Side-chain swaps in a minibinder against an anti-sigma factor antagonist

The binder covered a mostly helical surface of the anti-sigma factor antagonist from Desulfomonile tiedjei, where a hydrophobic patch was bordered by serines, a lysine and a pair of arginines. All structures and binding outcomes described here were predicted, and none was measured.

Target sequence: MDSKEESELMEVERMDGVTIVHADERLDASMAPKLKSLIKELAQEQGVKLVLNLQKTRLIDSSGCGELVAALKTVFKNHGDMKIANPTPQANALFQLTRLHRILDIHESLESAVKSFQ

Starting binder, 91 residues: SEDVEEYFEELLEEFKEKSKTMSEEDLVEFFIERFKEFLERHPNMSEEEKDEVLDKFSDVMYIAAFDKSDDNPPLFVNAMFFMYVLLFEDN

Predicted structure:
Amino acid sequence: MDSKEESELMEVERMDGVTIVHADERLDASMAPKLKSLIKELAQEQGVKLVLNLQKTRLIDSSGCGELVAALKTVFKNHGDMKIANPTPQANALFQLTRLHRILDIHESLESAVKSFQ
Amino acid sequence: SEDVEEYFEELLEEFKEKSKTMSEEDLVEFFIERFKEFLERHPNMSEEEKDEVLDKFSDVMYIAAFDKSDDNPPLFVNAMFFMYVLLFEDN
């Protein structure tokens, strides 16, 4: 059956003054607008400290990568920062090929990403 | 070298200026042409030098993409795939 409510929601939590967004299984053209809207909402807080947790993210394409760039820009605009946690090996390979690893602060664990704001 | 550093500084300034008026598609096309011109002028790069060149071109491109107000710049990410193939593909 249609579980629209669950598929449209990315889980958000706070830990140690850091806002954690748990990305869904896909970060592609279908999900990029949802992430964009959520980041715009969260970035209204001046100086927001965001971690995008990619632990569940199994599919990422160029639309998803483009949204990561747009999201980083949105967060920086209001003096915040966004970090990436738990990319799969495939996501990591894509980040390296596209050189996104040079502009994204990527951590192997959620704990590491959260602590890096300290 | 001094000439290479100056090239990337000039490219960055030109790219930033063009990003104010050009569409995403035209900007990517401009960028790819400059990349191809660079490869023609430097045909004997080591693998390490190729990696560094890609780093420098990507820095310029992402800085300019950062200045664009577009919602989602997938064209720039696709341009990175294309440049990677041109630089590292066996031909």
């Amino acid at each position: 059956m249609d579980s629209k409510e669950e598929s449209e929601l990315m889980e958000v939590e706070r830990m140690d003054g850091v806002t954690i967004v748990h990305a869904d299984e896909r970060l592609d053209a279908s999900m990029a607008p949802k992430l964009k809207s959520l980041i715009k909402e969260l970035a209204q807080e001046q100086g927001v400290k965001l971690v995008l947790n990619l632990q569940k993210t199994r599919l990422i394409d160029s639309s998803g990568c483009g949204e990561l760039v747009a999201a980083l820009k949105t967060v920086f605009k209001n003096h915040g920062d966004m970090k990436i946690a738990n990319p799969t090996p495939q996501a990591n390979a894509l980040f390296q090929l596209t050189r996104l690893h040079r502009i994204l602060d990527i951590h192997e664990s959620l704990e590491s990403a959260v602590k890096s704001f300290q | 070298s001094e000439d290479v550093e100056e090239y990337f500084e000039e490219l960055l300034e030109e790219f930033k200026e063009k990003s104010k008026t050009m569409s995403e598609e035209d900007l990517v096309e401009f960028f790819i042409e400059r990349f191809k011109e660079f490869l023609e002028r430097h045909p004997n790069m080591s693998e390490e030098e190729k990696d560094e060149v890609l780093d420098k071109f990507s820095d310029v491109m992402y800085i300019a993409a950062f200045d664009k107000s577009d919602d989602n710049p997938p064209l720039f990410v696709n341009a990175m795939f294309f440049m990677y193939v041109l630089l590292f593909e066996d031909n």

In the starting model, binder helix 3 set D51, D55 and D59 against the target arginines R99 and R102, and laid Y62 and F66 on the hydrophobic patch. Binder helix 4 ran from target G66 and S62 toward L97. Each design was made from the best one so far, called the template.

Relative to the starting template, F66L, D71M, N78L and Y84L made the predicted interaction weaker, and were not kept. Binder F66 had rested on target L72, K73 and F76, binder D71 had grazed target K36, binder N78 had hydrogen-bonded to target S62, and binder Y84 had covered target L97. Leucine offers less surface than an aromatic ring and no side-chain hydrogen bond, but the variant could not be placed reliably and no swap could be singled out.

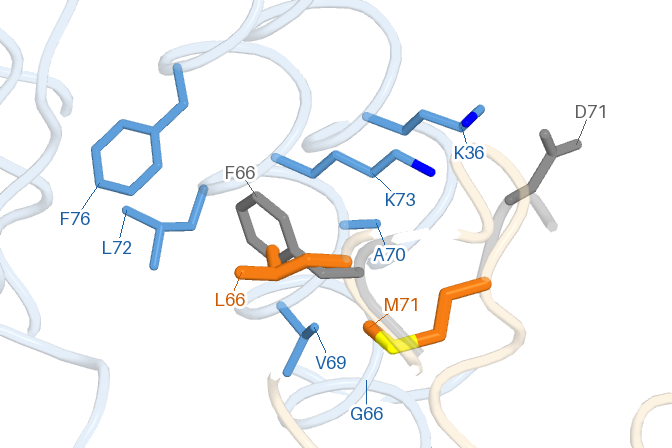
F66L and D71M laid onto the template's pose near target K36, L72, K73 and F76, with old side chains gray, new ones orange and target residues blue. These views use one predicted model apiece and draw its polar contacts as dashes; some don't hold up in repeat predictions, and the text doesn't count them.

When E24G and F81M were modeled, the complex was stabilized, and this design became the template. Position 24, in binder helix 2, had no lasting contact with the target. In helix 4, F81 had touched target L94, L97 and T98, whereas methionine reached only L97. Binder P74 gained contact with target S62, while binder F66 left target L72 and binder K68 lost its backbone hydrogen bond to target K73. Flexible methionine may have fitted more easily than the ring, but neither swap was tested alone.

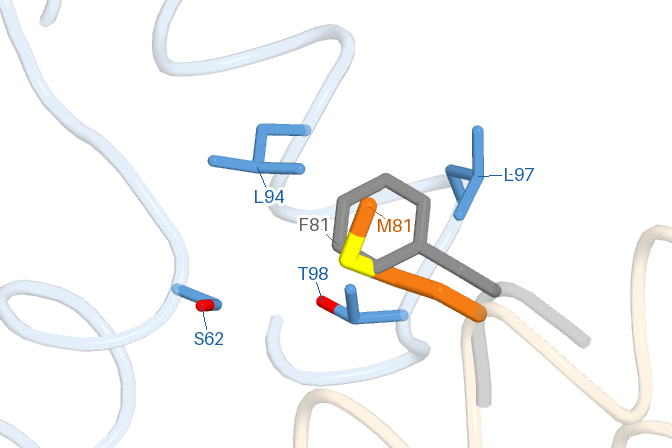
F81M beside target L94, L97 and T98.

Per the model, F66Y with N78T probably lowered affinity by a wide margin, so the template stood. Binder F66 had lain against target V69 and K73, where tyrosine would add a hydroxyl to a largely nonpolar contact. Threonine, shorter than asparagine, might not have reached target S62. No dependable pose emerged to support either idea.

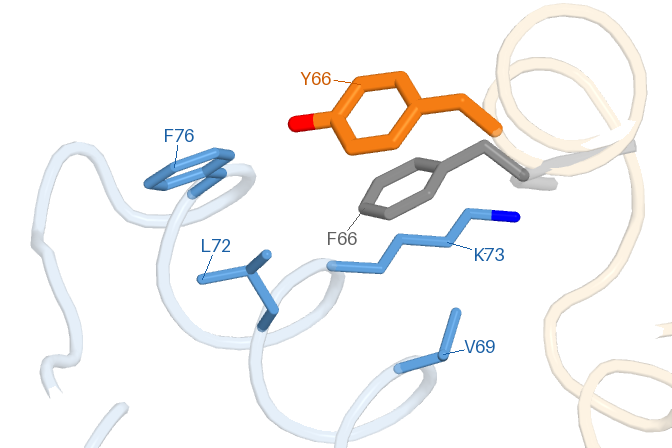
F66Y beside target V69, L72, K73 and F76.

With N78M alone, affinity was expected to decrease sharply, and the swap was discarded. Methionine removed the helix 4 amide that had hydrogen-bonded to target S62, and the binder no longer took up a well-defined position. This suggested that the site needed a compact polar partner for the serine, consistent with the designs carrying leucine or threonine there.

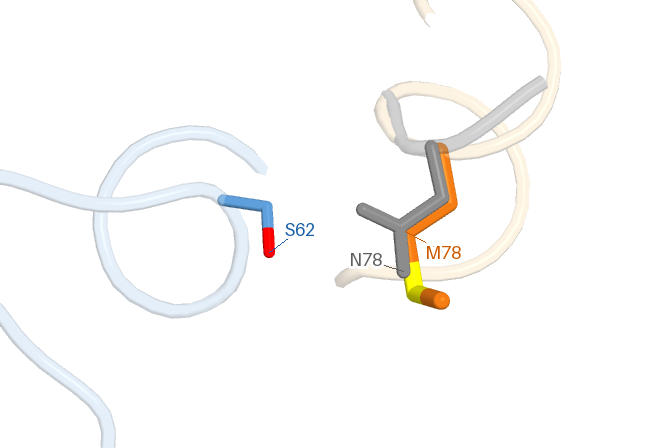
N78M beside target S62.

The prediction for P74E was that it strengthened binding, and it was carried forward. Near the start of helix 4, proline had merely leaned on target S62, whereas glutamate lay against both S62 and S63 and hydrogen-bonded to each. Binder F66, K68 and M81 also regained their contacts with target L72, K73 and T98, respectively, although binder D70 lost its packing and salt bridge with target K73. A carboxylate is a good acceptor for serine hydroxyls, which plausibly explained the gain.

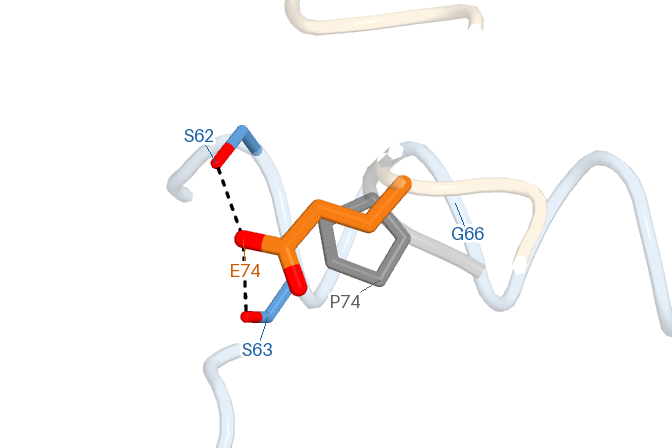
P74E beside target S62, S63 and G66.

The P73Q variant was one to drop, being predicted to bind worse. Binder P73 had sat on target G66 and V69. Glutamine kept both and added A70, and binder E74 gained a hydrogen bond to the backbone of target S63. The extra contacts did not help, perhaps because a long polar side chain was ill suited to this shallow nonpolar spot.

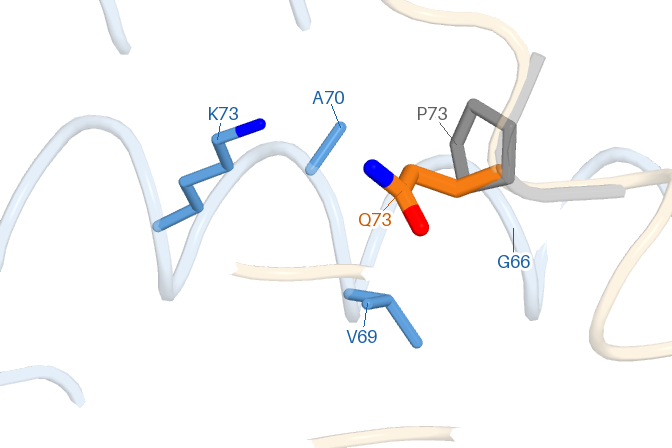
P73Q beside target G66, V69, A70 and K73.

Compared with the template, D55S, Y62N, E74Y and M81S made the computed interaction far weaker, and were rejected. Binder D55 had formed salt bridges with target R99 and R102. Binder Y62 had nestled against target R99, L100 and I103 while hydrogen-bonding to the backbone of T98. Binder E74 had held the target serines, and binder M81 had covered target L97 and T98. No credible pose remained, probably because both helices lost charge and packing at once.

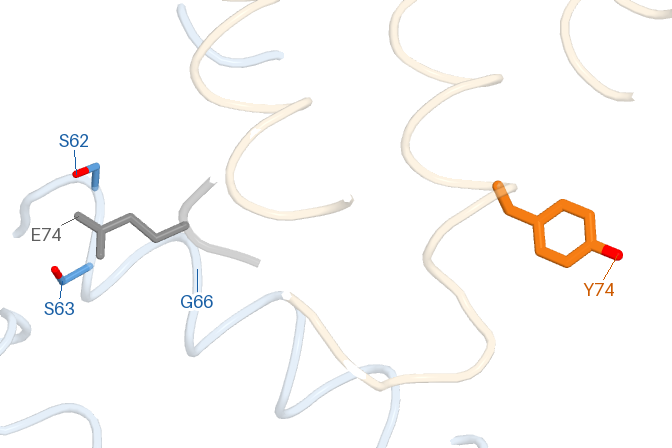
E74Y laid onto the template's pose near target S62, S63 and G66.

When L54F, D55S, F66Y and E74K were modeled, the complex was greatly destabilized, and the template was retained. Phenylalanine added bulk where binder L54 had met target R99, and serine removed the charge paired with target R99 and R102. Tyrosine altered the ring lying on target V69, L72, K73 and F76, while lysine could not accept hydrogen bonds from the target serines. The binder's placement was uncertain, and any of these changes could have contributed.

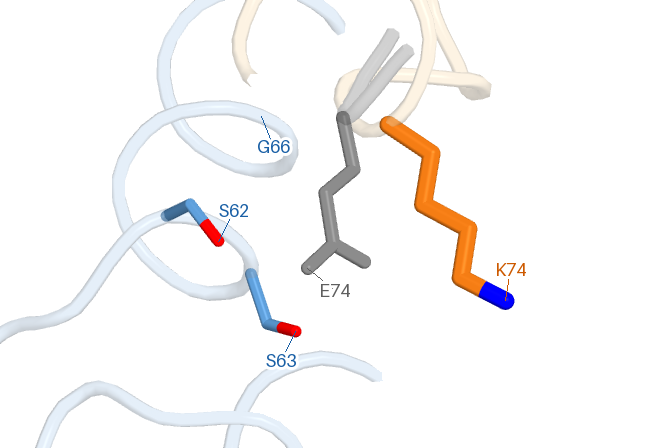
E74K laid onto the template's pose near target S62, S63 and G66.

According to the model, D51E, D55W, E74T and M81L probably cut affinity severely, and none was kept. Glutamate preserved the charge facing target R99, and leucine the nonpolar character facing target L97 and T98. Tryptophan in place of an acid at the target arginines, and a short threonine at the target serines, thus seemed likelier causes, though there was no trustworthy pose to inspect.

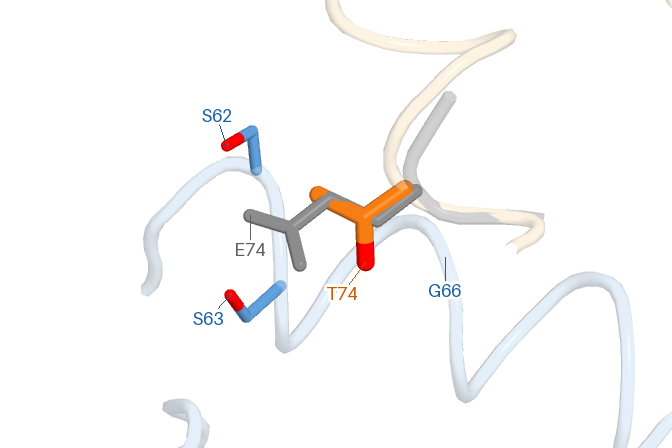
E74T beside target S62, S63 and G66.

With M83I, affinity was expected to stay about level, and the template did not change. Neither side chain at this helix 4 position engaged the target steadily. The backbone hydrogen bond from binder K68 to target K73 disappeared at no evident cost.

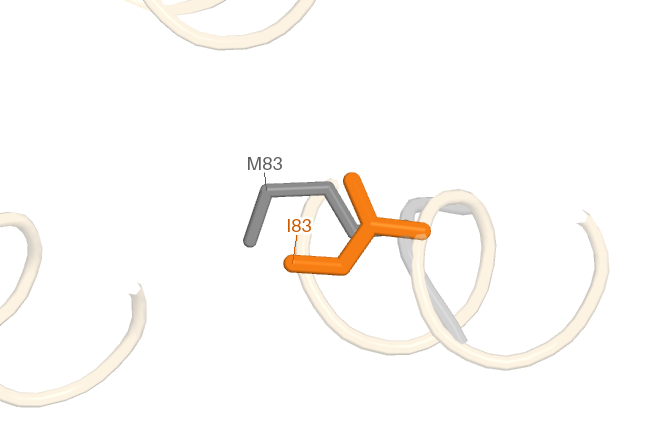
M83I, with no target residue near enough to be drawn.

The prediction for E40K was that it weakened binding, so glutamate stayed. This helix 2 position made no persistent target contact before or after the charge reversal, and the contacts did not explain the result.

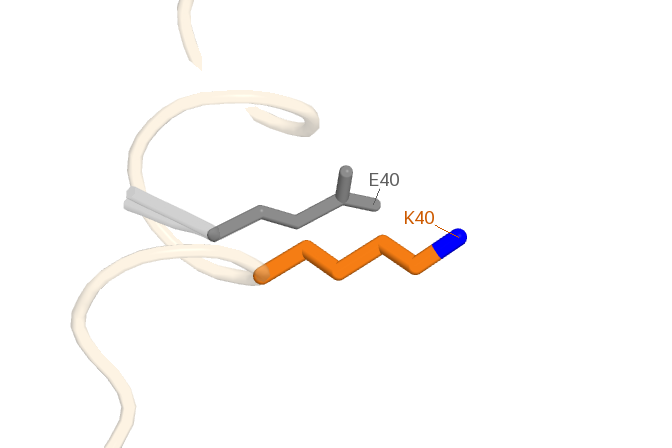
E40K, with no target residue near enough to be drawn.

The variant with F15Y, K56G, S58A and K68L was a keeper, predicted to bind better, and became the template. Binder positions 15, in helix 1, and 56, in helix 3, had no steady hold on the target. Binder A58 lay against target R99 as serine had, and the loop residue L68 kept the backbone hydrogen bond to target K73. Binder E74 gained a bond to the backbone of target S63. Alanine may have steadied helix 3, and removing two lysines may have eased repulsion from this basic surface, but the effects were not separated.

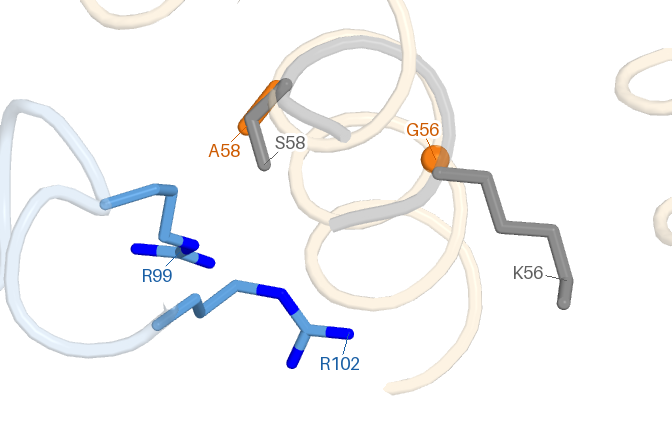
S58A and K56G shown with target R99 and R102.

Relative to this template, D70S and P73V made the predicted interaction much weaker, and were set aside. In the binder loop, D70 had only brushed target K73, and serine likewise skimmed A70 and K73. Valine kept proline's contacts with target G66 and V69 but lost A70, and binder V77 came away from target T98. A branched side chain may have shifted helix 4, or the loss of an acid near target K73 may have mattered.

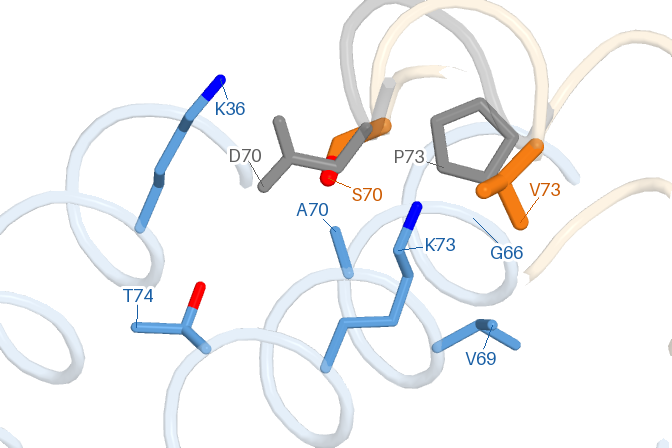
P73V and D70S shown with target G66, V69, A70 and K73.

When Y84H was modeled, the complex was essentially unaffected, and tyrosine was retained. Both rings rested on target L97 from helix 4, suggesting that a smaller flat side chain sufficed at this edge of the interface.

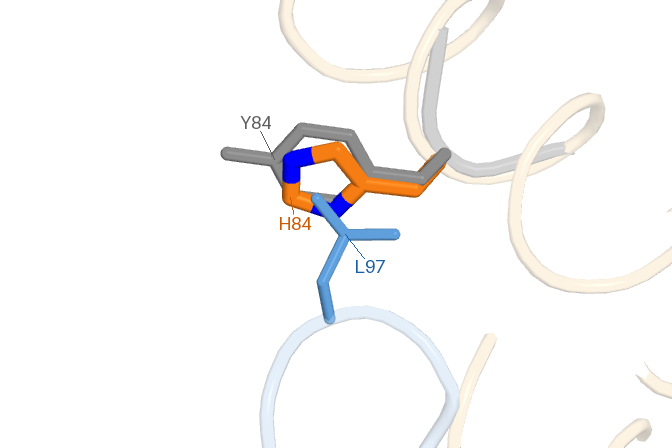
Y84H beside target L97.

Per the model, D51N probably did little to affinity, and it was not adopted. The salt bridge to target R99 became a hydrogen bond. A neutral partner may have been enough because binder D55 still supplied a charge to the same arginine.

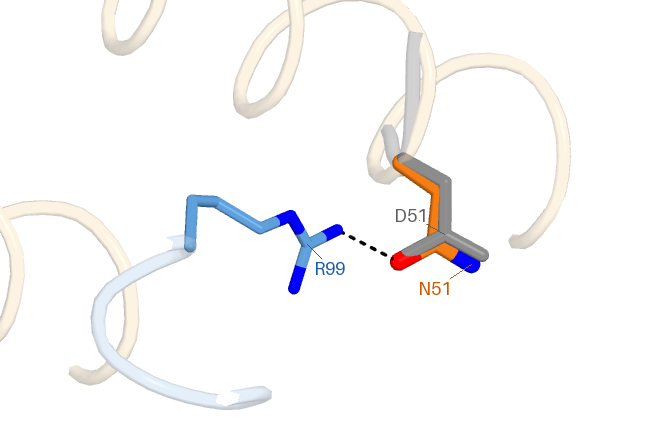
D51N beside target R99.

In the case of P73A, predicted affinity stayed roughly where it was, and proline remained. Alanine touched target G66 and V69 but not A70, while binder D70 gained salt bridges to target K36 and K73. Set beside the glutamine and valine designs, this suggested that a compact nonpolar shape mattered more than the proline ring itself.

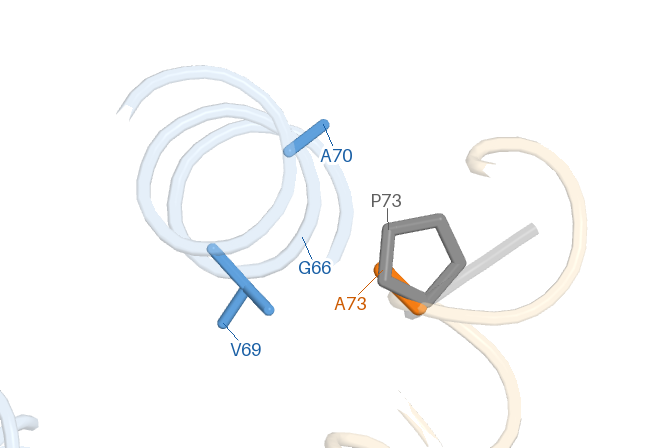
P73A beside target G66, V69 and A70.

The prediction for E74G was that it weakened binding, and the swap was dropped. Glycine gave up glutamate's hydrogen bonds to target S62 and S63 and made only glancing contact with S62 and G66. As with proline at this position, the lack of a side-chain acceptor was the likely cause.

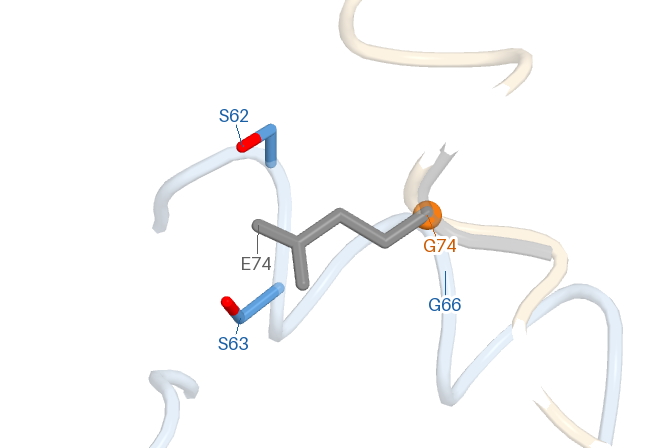
E74G beside target S62, S63 and G66.

The best design overall carried F15Y, E24G, K56G, S58A, K68L, P74E and F81M. It was predicted to bind far better than the starting binder, and its interface was modeled with confidence.

Final binder sequence: SEDVEEYFEELLEEYKEKSKTMSGEDLVEFFIERFKEFLERHPNMSEEEKDEVLDGFADVMYIAAFDLSDDNPELFVNAMMFMYVLLFEDN

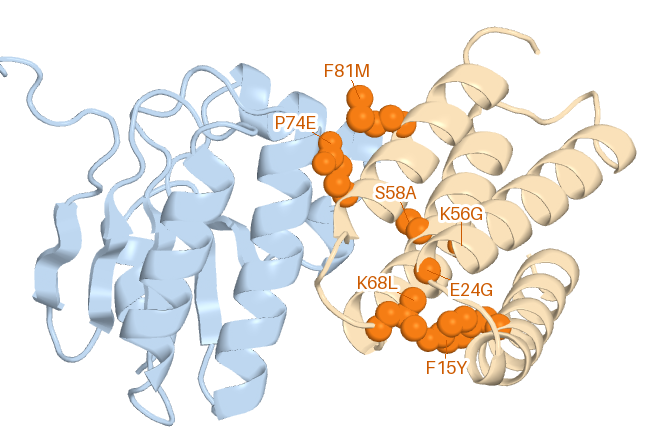
The whole final complex, with the target pale blue, the binder pale orange and side chains that differ from the start as orange spheres.

The predictions favored a binder that met target S62 and S63 with hydrogen bonds, through glutamate at binder position 74 and asparagine at 78, both supported by single swaps. They also favored a compact residue, proline or alanine, at binder position 73 over target G66 and V69. Binder V77, M80, M81 and a ring at 84 covered the target stretch from L97 to R99. On helix 3, binder Y62 and F66 filled the hydrophobic patch, L54 and A58 flanked target R99, and acids at 55 and 59 paired with the target arginines, although none of these helix 3 positions was changed alone. Binder position 51 tolerated a neutral amide. The predictions disfavored methionine at 78, glycine at 74, glutamine at 73 and lysine at 40, as well as every combination that replaced binder D55, Y62 or F66.